Researcher: The target is the CRISPR system Cms protein Csm2 from Megasphaera: MKDIAREAESVILQLKAENRGKWRLQTNQLRKFLTAVNSLTNHVNVYKAKHPQATELPEELVGEVQFLKVKAAYQAGRFPDVRKFMDACKMEKSITEIGTSIEKYEEFSRYMEALVAYHKYHEGDN

The starting design is a 73-residue minibinder: SPEADARFLRRAKYLLKFAAEFIDELEKEGFNMTKAKKILKLAQDYLANGGDAEGKKKLMEALKDAELNPDDQ

Predicted structure:
Amino acid sequence: MKDIAREAESVILQLKAENRGKWRLQTNQLRKFLTAVNSLTNHVNVYKAKHPQATELPEELVGEVQFLKVKAAYQAGRFPDVRKFMDACKMEKSITEIGTSIEKYEEFSRYMEALVAYHKYHEGDN
Amino acid sequence: SPEADARFLRRAKYLLKFAAEFIDELEKEGFNMTKAKKILKLAQDYLANGGDAEGKKKLMEALKDAELNPDDQ
């Protein structure tokens, strides 16, 4: 839990280094998954506004969080570069470890934002 | 336990709700979701019928078929 931005950059750099430019993740291949994450973050923020002392998600939002694993697996099955990305960032494990925790969901959300940011930052590195 | 069973059913129903929404979204984007919709319906029927053996058999056969003959996308 120390530095999620550093961890996210490490994942991106590892993917680029290990694949020698053959890892060519296109933004549109992840966009649907990222849109789903952003939508869920909004749902969590609405819940927090209604329940400011809550530390845990209601069961429906827990289900929506865990269904992200299905959405990630679907995109990974269709695009090899997405699969490499999901494996490198341990997406399935990261989603599973959220459990019912609002705090852990928020850490996951920040991790996702960092992954996107560093992917864009290093996209032009050749 | 009755409480564990109820929790499992609620979670299963939420997952099927989200699966239905996801399938609709992908279909609107042009993906072929024919086998996924069949599996969804069989899963819904299985839960509605209390987990009967015939429903389970149909669901498992559809899952195996989808694994061997995935939708074209």

How does it sit?

Modeller: All structures and binding effects here are computed, not measured. The binder lays its first helix across a helical face of the target. Binder R10 and K17 form salt bridges with target E59 and E60, respectively, and binder Y14 rests against both glutamates. Binder F18, A19 and F22 gather around target F67. Farther along, binder L26 meets target K32 and Y74, binder E29 pairs with that lysine, and the binder's loop residue F31 lies against target R78. The best design at any point is our template.

Researcher: Binder L15 grazes target G63 and F67. If I leave L15I off the panel, do I miss a better binder?

Modeller: No, predicted binding declines sharply, and no reliable pose emerges. Isoleucine branches close to the backbone, which may suit this helical position poorly.

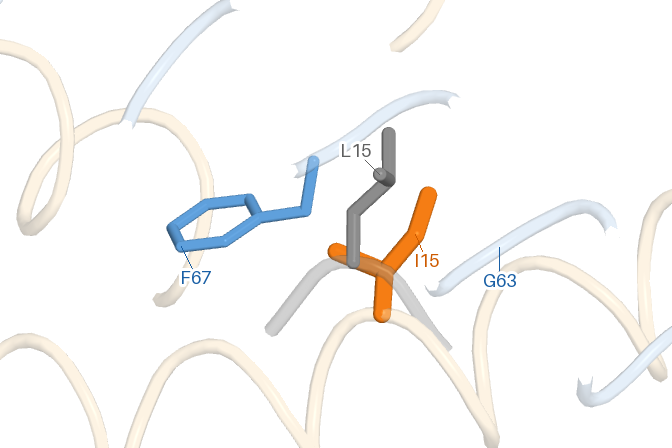
L15I beside target G63 and F67, with the old side chain gray, the new one orange and target residues blue. In every panel, a dashed line is a polar contact in that particular model; the text follows the consensus of the predictions, so the two can differ.

Researcher: Binder R10 pairs with target E59, while R11 and E25 skim target E59 and K32, respectively. Is R10K with R11Y and E25Y predicted to improve on the template?

Modeller: No, it is a large step backward, with no dependable placement. Weaker charge pairing may contribute, but the mutations can't be judged separately.

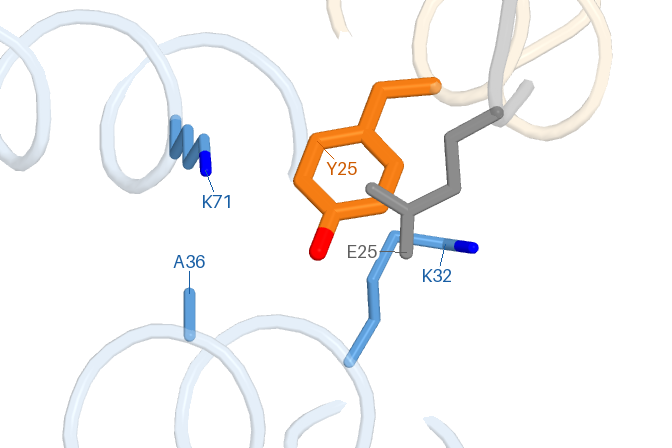
E25Y laid onto the earlier pose, with target K32, A36 and K71.

Researcher: How does binding shift, if at all, with P2A, L15F and E67I? Of these binder residues, only L15 touches the target, and lightly.

Modeller: Predicted binding shifts upward, making this the template. F15 settles against target F67 and V70, while binder A2 and I67 make no lasting contact. The larger ring plausibly covers that hydrophobic patch better, though its contribution isn't isolated.

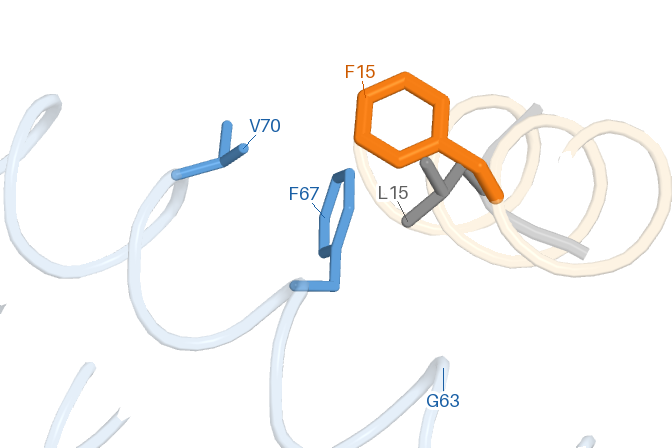
L15F with target G63, F67 and V70.

Researcher: Characterise the outcome of E21Q with F31K. Binder E21 has no stable target contact, and F31 lies against target R78.

Modeller: Improved binding is predicted, and both mutations carry forward. Q21 still has no partner, and K31 puts a positive charge near target R78, which would ordinarily repel it. These contacts don't explain the gain.

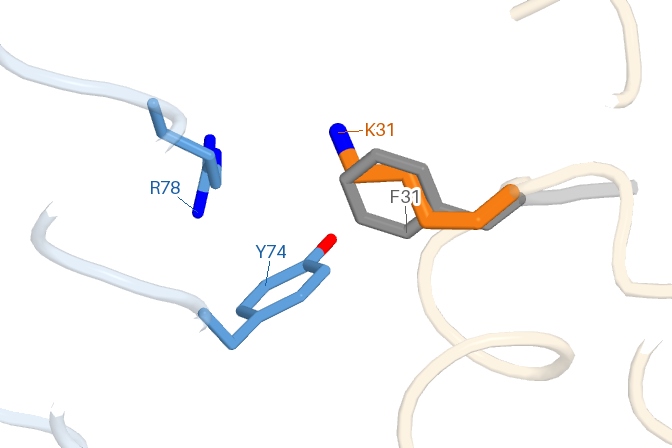
F31K with target Y74 and R78.

Researcher: Binder A19 touches target F67, and binder F22 contacts target F67, K71 and Y74. Might A19L with F22Q bind more poorly?

Modeller: Yes, much poorer binding is expected, with no trustworthy pose. Leucine may crowd a tight spot, and glutamine gives up an aromatic surface; either could be responsible.

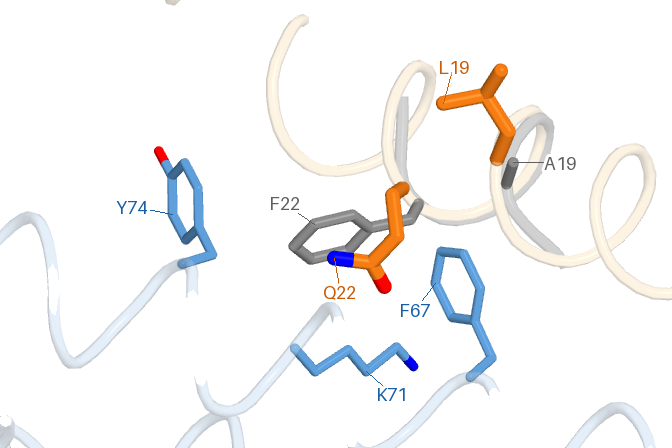
F22Q and A19L laid onto the earlier pose, with target F67, K71 and Y74.

Researcher: Binder K31 sits near the like-charged target R78. Would K31D be a gain or a loss?

Modeller: Neither, as predicted, so the template keeps K31. D31 forms a salt bridge with target R78 and a hydrogen bond to target Y74, and binder E29 now nestles against target K32. Perhaps the cost of stripping water from these groups offsets their pairing.

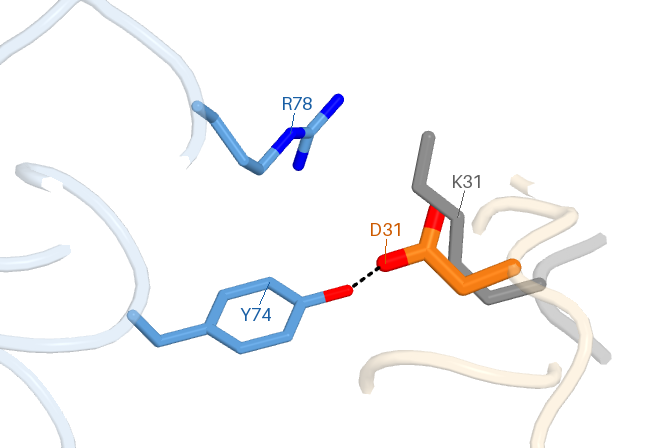
K31D with target Y74 and R78.

Researcher: Binder R10 pairs with target E59, and binder F18 spans target E60, G63, E64 and F67. Would skipping R10F with F18R mean missing a better binder?

Modeller: No, predicted binding declines. F10 touches target E59 without a salt bridge. R18 pairs with target E64 and still meets F67, but loses E60 and G63. Binder Y14 also loses target E59, and binder K17 its bridge to target E60. The new charge pair apparently can't make up for all that.

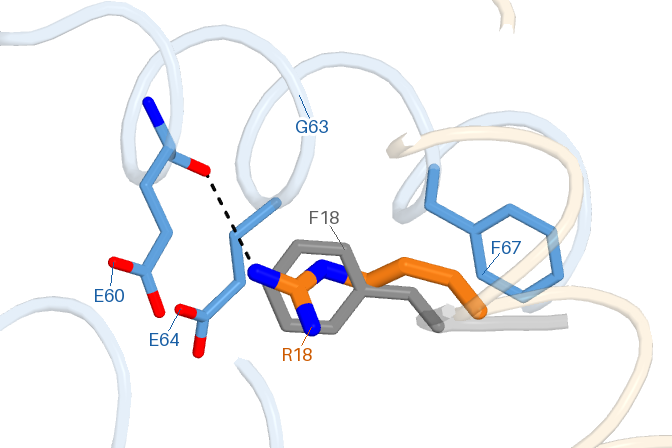
F18R with target E60, G63, E64 and F67.

Researcher: Binder Y14 rests on target E59 and E60, and binder L26 on target Y74. Is Y14K with L26V predicted to be an improvement?

Modeller: No, a major step backward, and the pose becomes uncertain. Lysine might seem suited to the glutamates, but losing the ring or shortening the leucine could sacrifice needed packing.

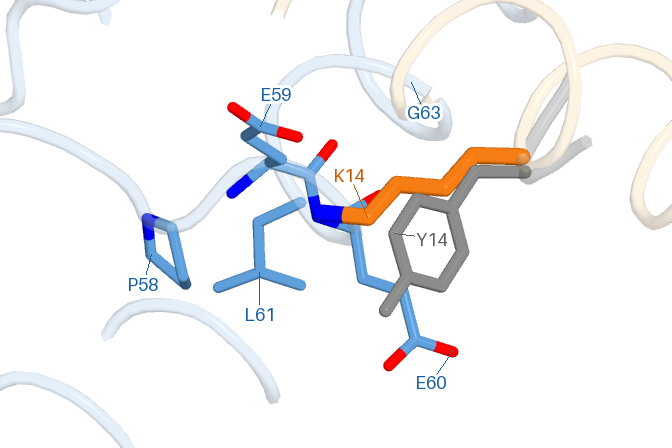
Y14K laid onto the earlier pose, with target P58, E59, E60, L61 and G63.

Researcher: Binder R11 brushes target E59 and T100, and binder E29 pairs with target K32. Which way, if either, does binding shift with R11E and E29K?

Modeller: Steeply downward in the prediction, without a credible pose. Each reversal would put like charges together, a likely cause.

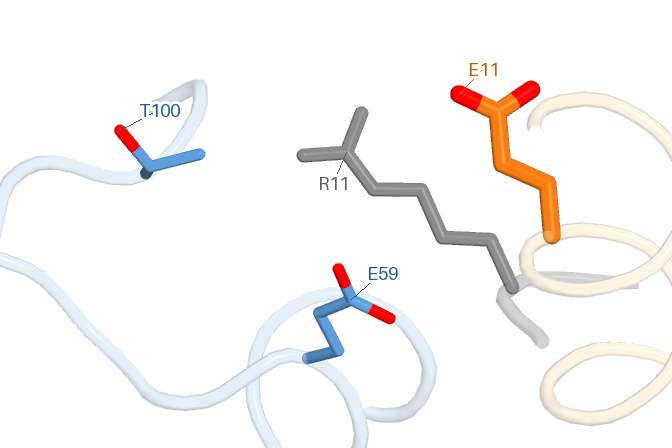
R11E laid onto the earlier pose, with target E59 and T100.

Researcher: Binder F22 lies against target F67, K71 and Y74. Characterise the outcome of F22A.

Modeller: Severely impaired binding is predicted, with no reliable placement. This mutation stands alone, so it suggests the ring is an anchor that a methyl group can't replace.

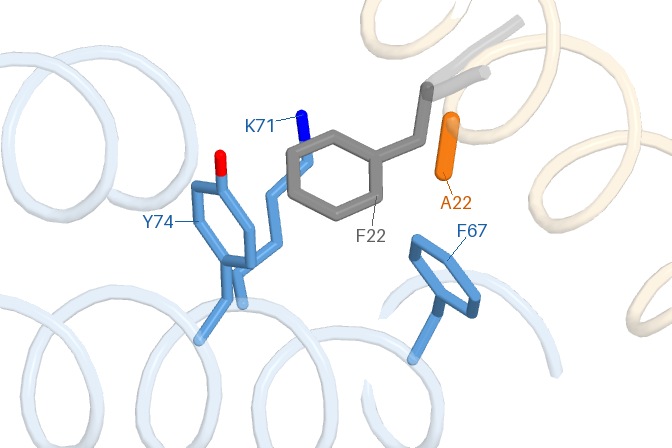
F22A with target F67, K71 and Y74.

Researcher: Binder F15 covers target F67 and V70, binder Q21 has no partner, and binder K31 is near target R78. Might F15A with Q21Y and K31E bind more poorly?

Modeller: Yes, far poorer binding is expected, and no convincing pose appears. Since an acid at binder position 31 is tolerated in K31D, I suspect the lost ring, though Q21Y or K31E could contribute.

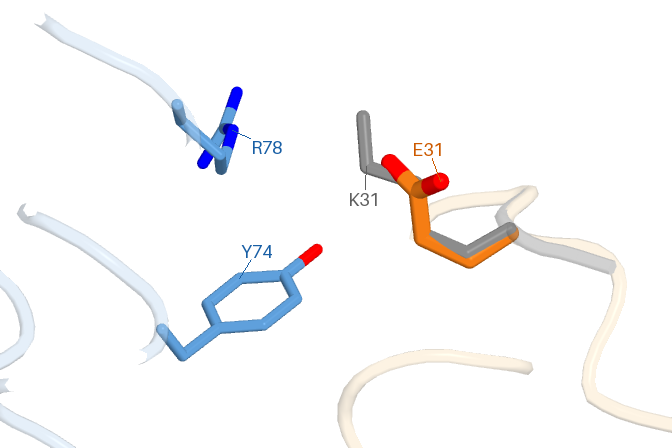
K31E laid onto the earlier pose, with target Y74 and R78.

Researcher: Would R7K with R11K and F15Y be a gain or a loss? Both binder arginines graze target E59, R11 also grazes target T100, and F15 covers target F67 and V70.

Modeller: A large predicted loss. K7 still skims target E59, K11 loses steady contact, and Y15 keeps target F67 but loses V70. A hydroxyl may be unwelcome on that hydrophobic patch, although the lysines confound the comparison.

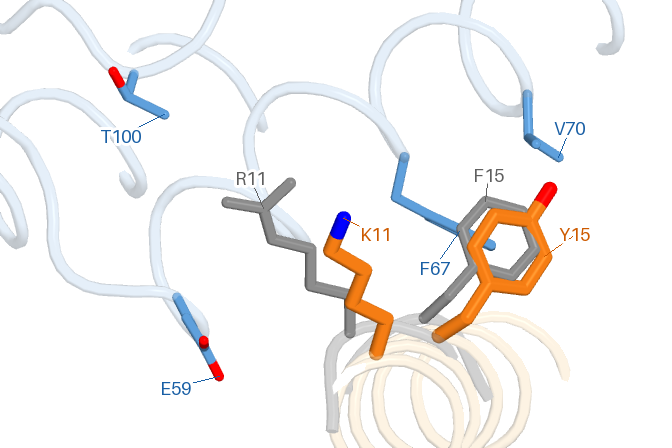
F15Y and R11K with target E59, F67, V70 and T100.

Researcher: Binder R11 lightly touches target E59 and T100, and binder L26 sits on target Y74. If I drop R11Q with L26R, do I miss a better binder?

Modeller: No, predicted binding falls a long way. Binder Q11 and R10 both press against target E59. R26 keeps target Y74 but brings its charge near target K32. That repulsion, or losing the charge at binder position 11, may be the cost.

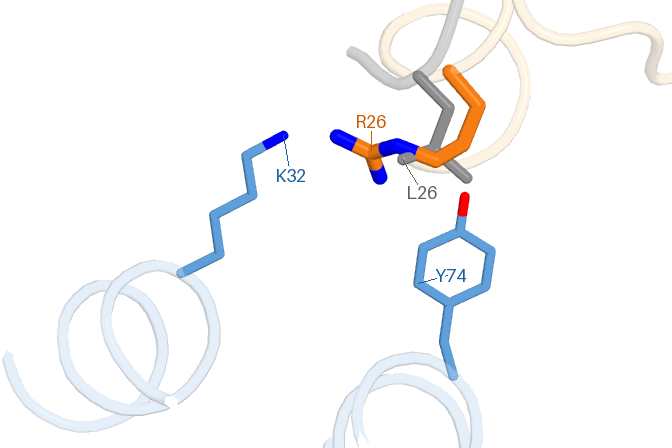
L26R with target K32 and Y74.

Researcher: Binder F18 stretches across target E60, G63, E64 and F67. Is F18V predicted to improve on the template?

Modeller: No, it is a big step backward. V18 reaches only target E64 and F67. Binder F15 also loses target V70, and binder K17 its bridge to target E60. The broad ring probably lies over the space left by the target's glycine and helps seat its neighbours.

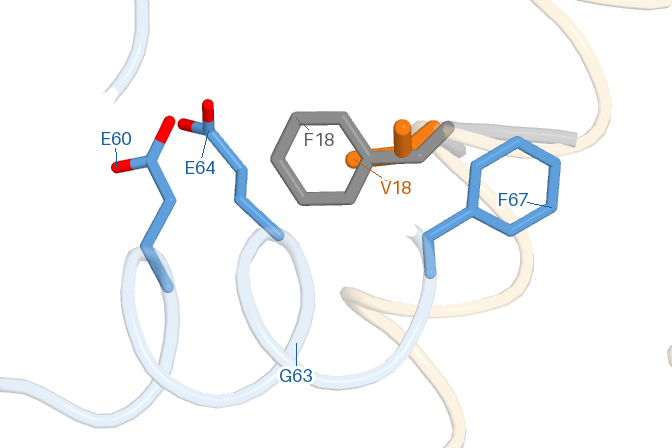
F18V with target E60, G63, E64 and F67.

Researcher: Binder R7 just reaches target E59. How does binding shift, if at all, with R7F?

Modeller: Predicted binding shifts downward. F7 also only skims target E59, while binder R10 gains packing there. The contacts say little, but a positive charge may help near this acidic patch even without a salt bridge.

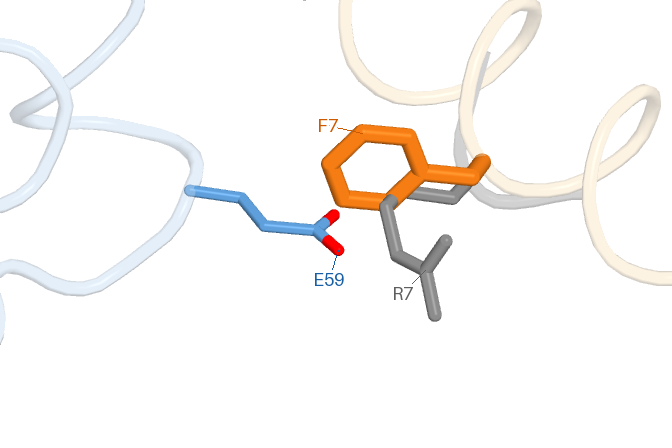
R7F with target E59.

Researcher: Characterise the outcome of F22Y, where the binder's phenylalanine meets target F67, K71 and Y74.

Modeller: Greatly impaired binding is predicted. Y22 touches the same residues, so the contacts don't explain it. The site may have no room or no hydrogen-bond partner for the hydroxyl.

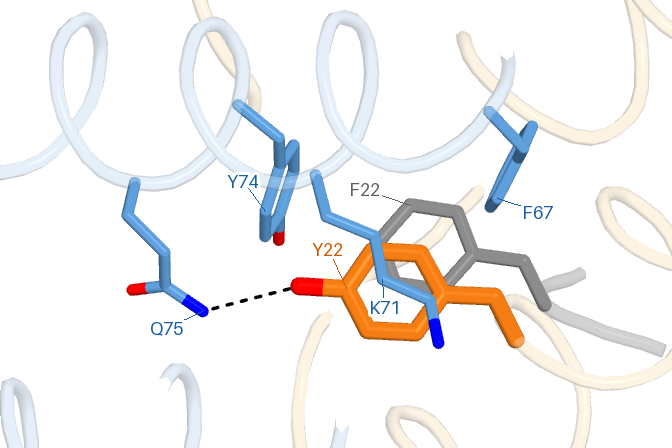
F22Y with target F67, K71, Y74 and Q75.

Researcher: Binder R10 pairs with target E59, binder R11 brushes target E59 and T100, and binder F15 covers target F67 and V70. Might R10L with R11Y and F15S bind more poorly?

Modeller: Yes, much poorer binding is expected. L10 rests on target E59, Y11 on target E59 and V62, and binder E29 gains packing with target K32. But the R10 salt bridge is gone and S15 hardly reaches target F67, which together probably outweigh the additions.

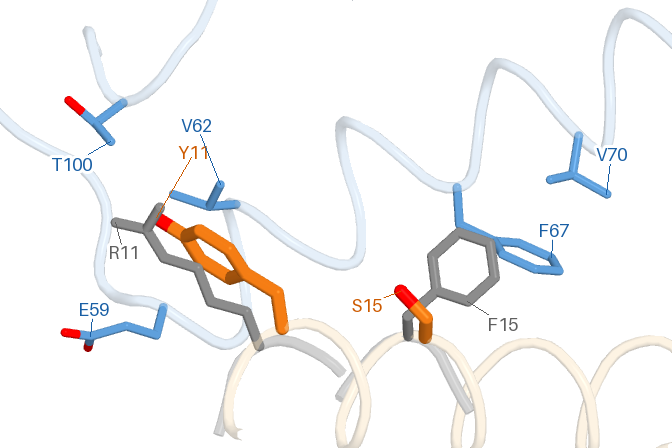
R11Y and F15S with target E59, V62, F67, V70 and T100.

Researcher: Binder K35, in the second helix, has no steady target contact. Would K35R be a gain or a loss?

Modeller: A predicted gain, and it becomes the template. R35 makes no lasting contact either, but binder E25 gains a salt bridge with target K32, and binder K64 now meets target V70. The effect seems indirect, perhaps through how the binder's helices settle.

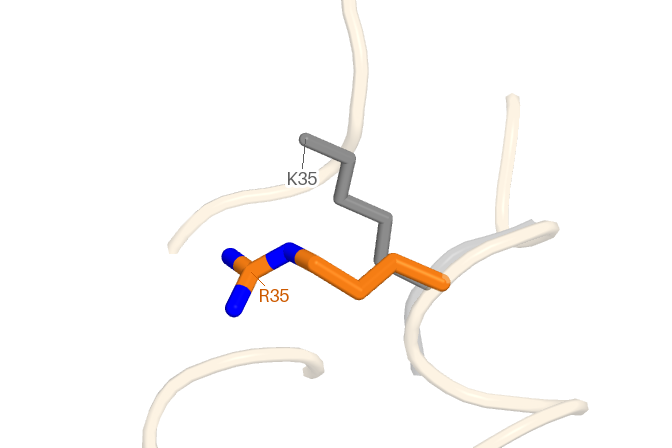
K35R, with no target residue close enough to draw.

Researcher: Which design is best overall?

Modeller: That one, carrying P2A, L15F, E21Q, F31K, K35R and E67I. It is predicted to bind far better than the start, with a confidently modelled interface. Its sequence is: SAEADARFLRRAKYFLKFAAQFIDELEKEGKNMTRAKKILKLAQDYLANGGDAEGKKKLMEALKDAILNPDDQ

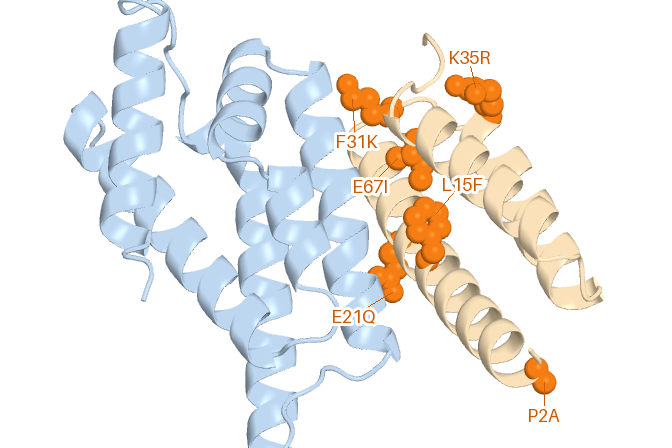
The final complex, with the target pale blue, the binder pale orange and side chains that differ from the start as orange spheres.

Researcher: What does this target want from a binder?

Modeller: The predictions favor phenylalanines at binder positions 15, 18 and 22, surrounding target F67 and extending to V70 and Y74. Binder Y14, A19 and L26 complete that face, though they are only changed in combination, and the third helix adds packing from K64 and L68.

They also favor complementary charges at either end. In the final design, binder R11 and K17 pair with target E59 and E60, and binder E25 and E29 with target K32. Arginine is preferred to phenylalanine at binder position 7 and to lysine at 35, while 31 accepts lysine or aspartate.

The predictions argue against shrinking the central rings, adding hydroxyls to them or reversing the flanking charges. An extra salt bridge alone is no assurance of better predicted binding.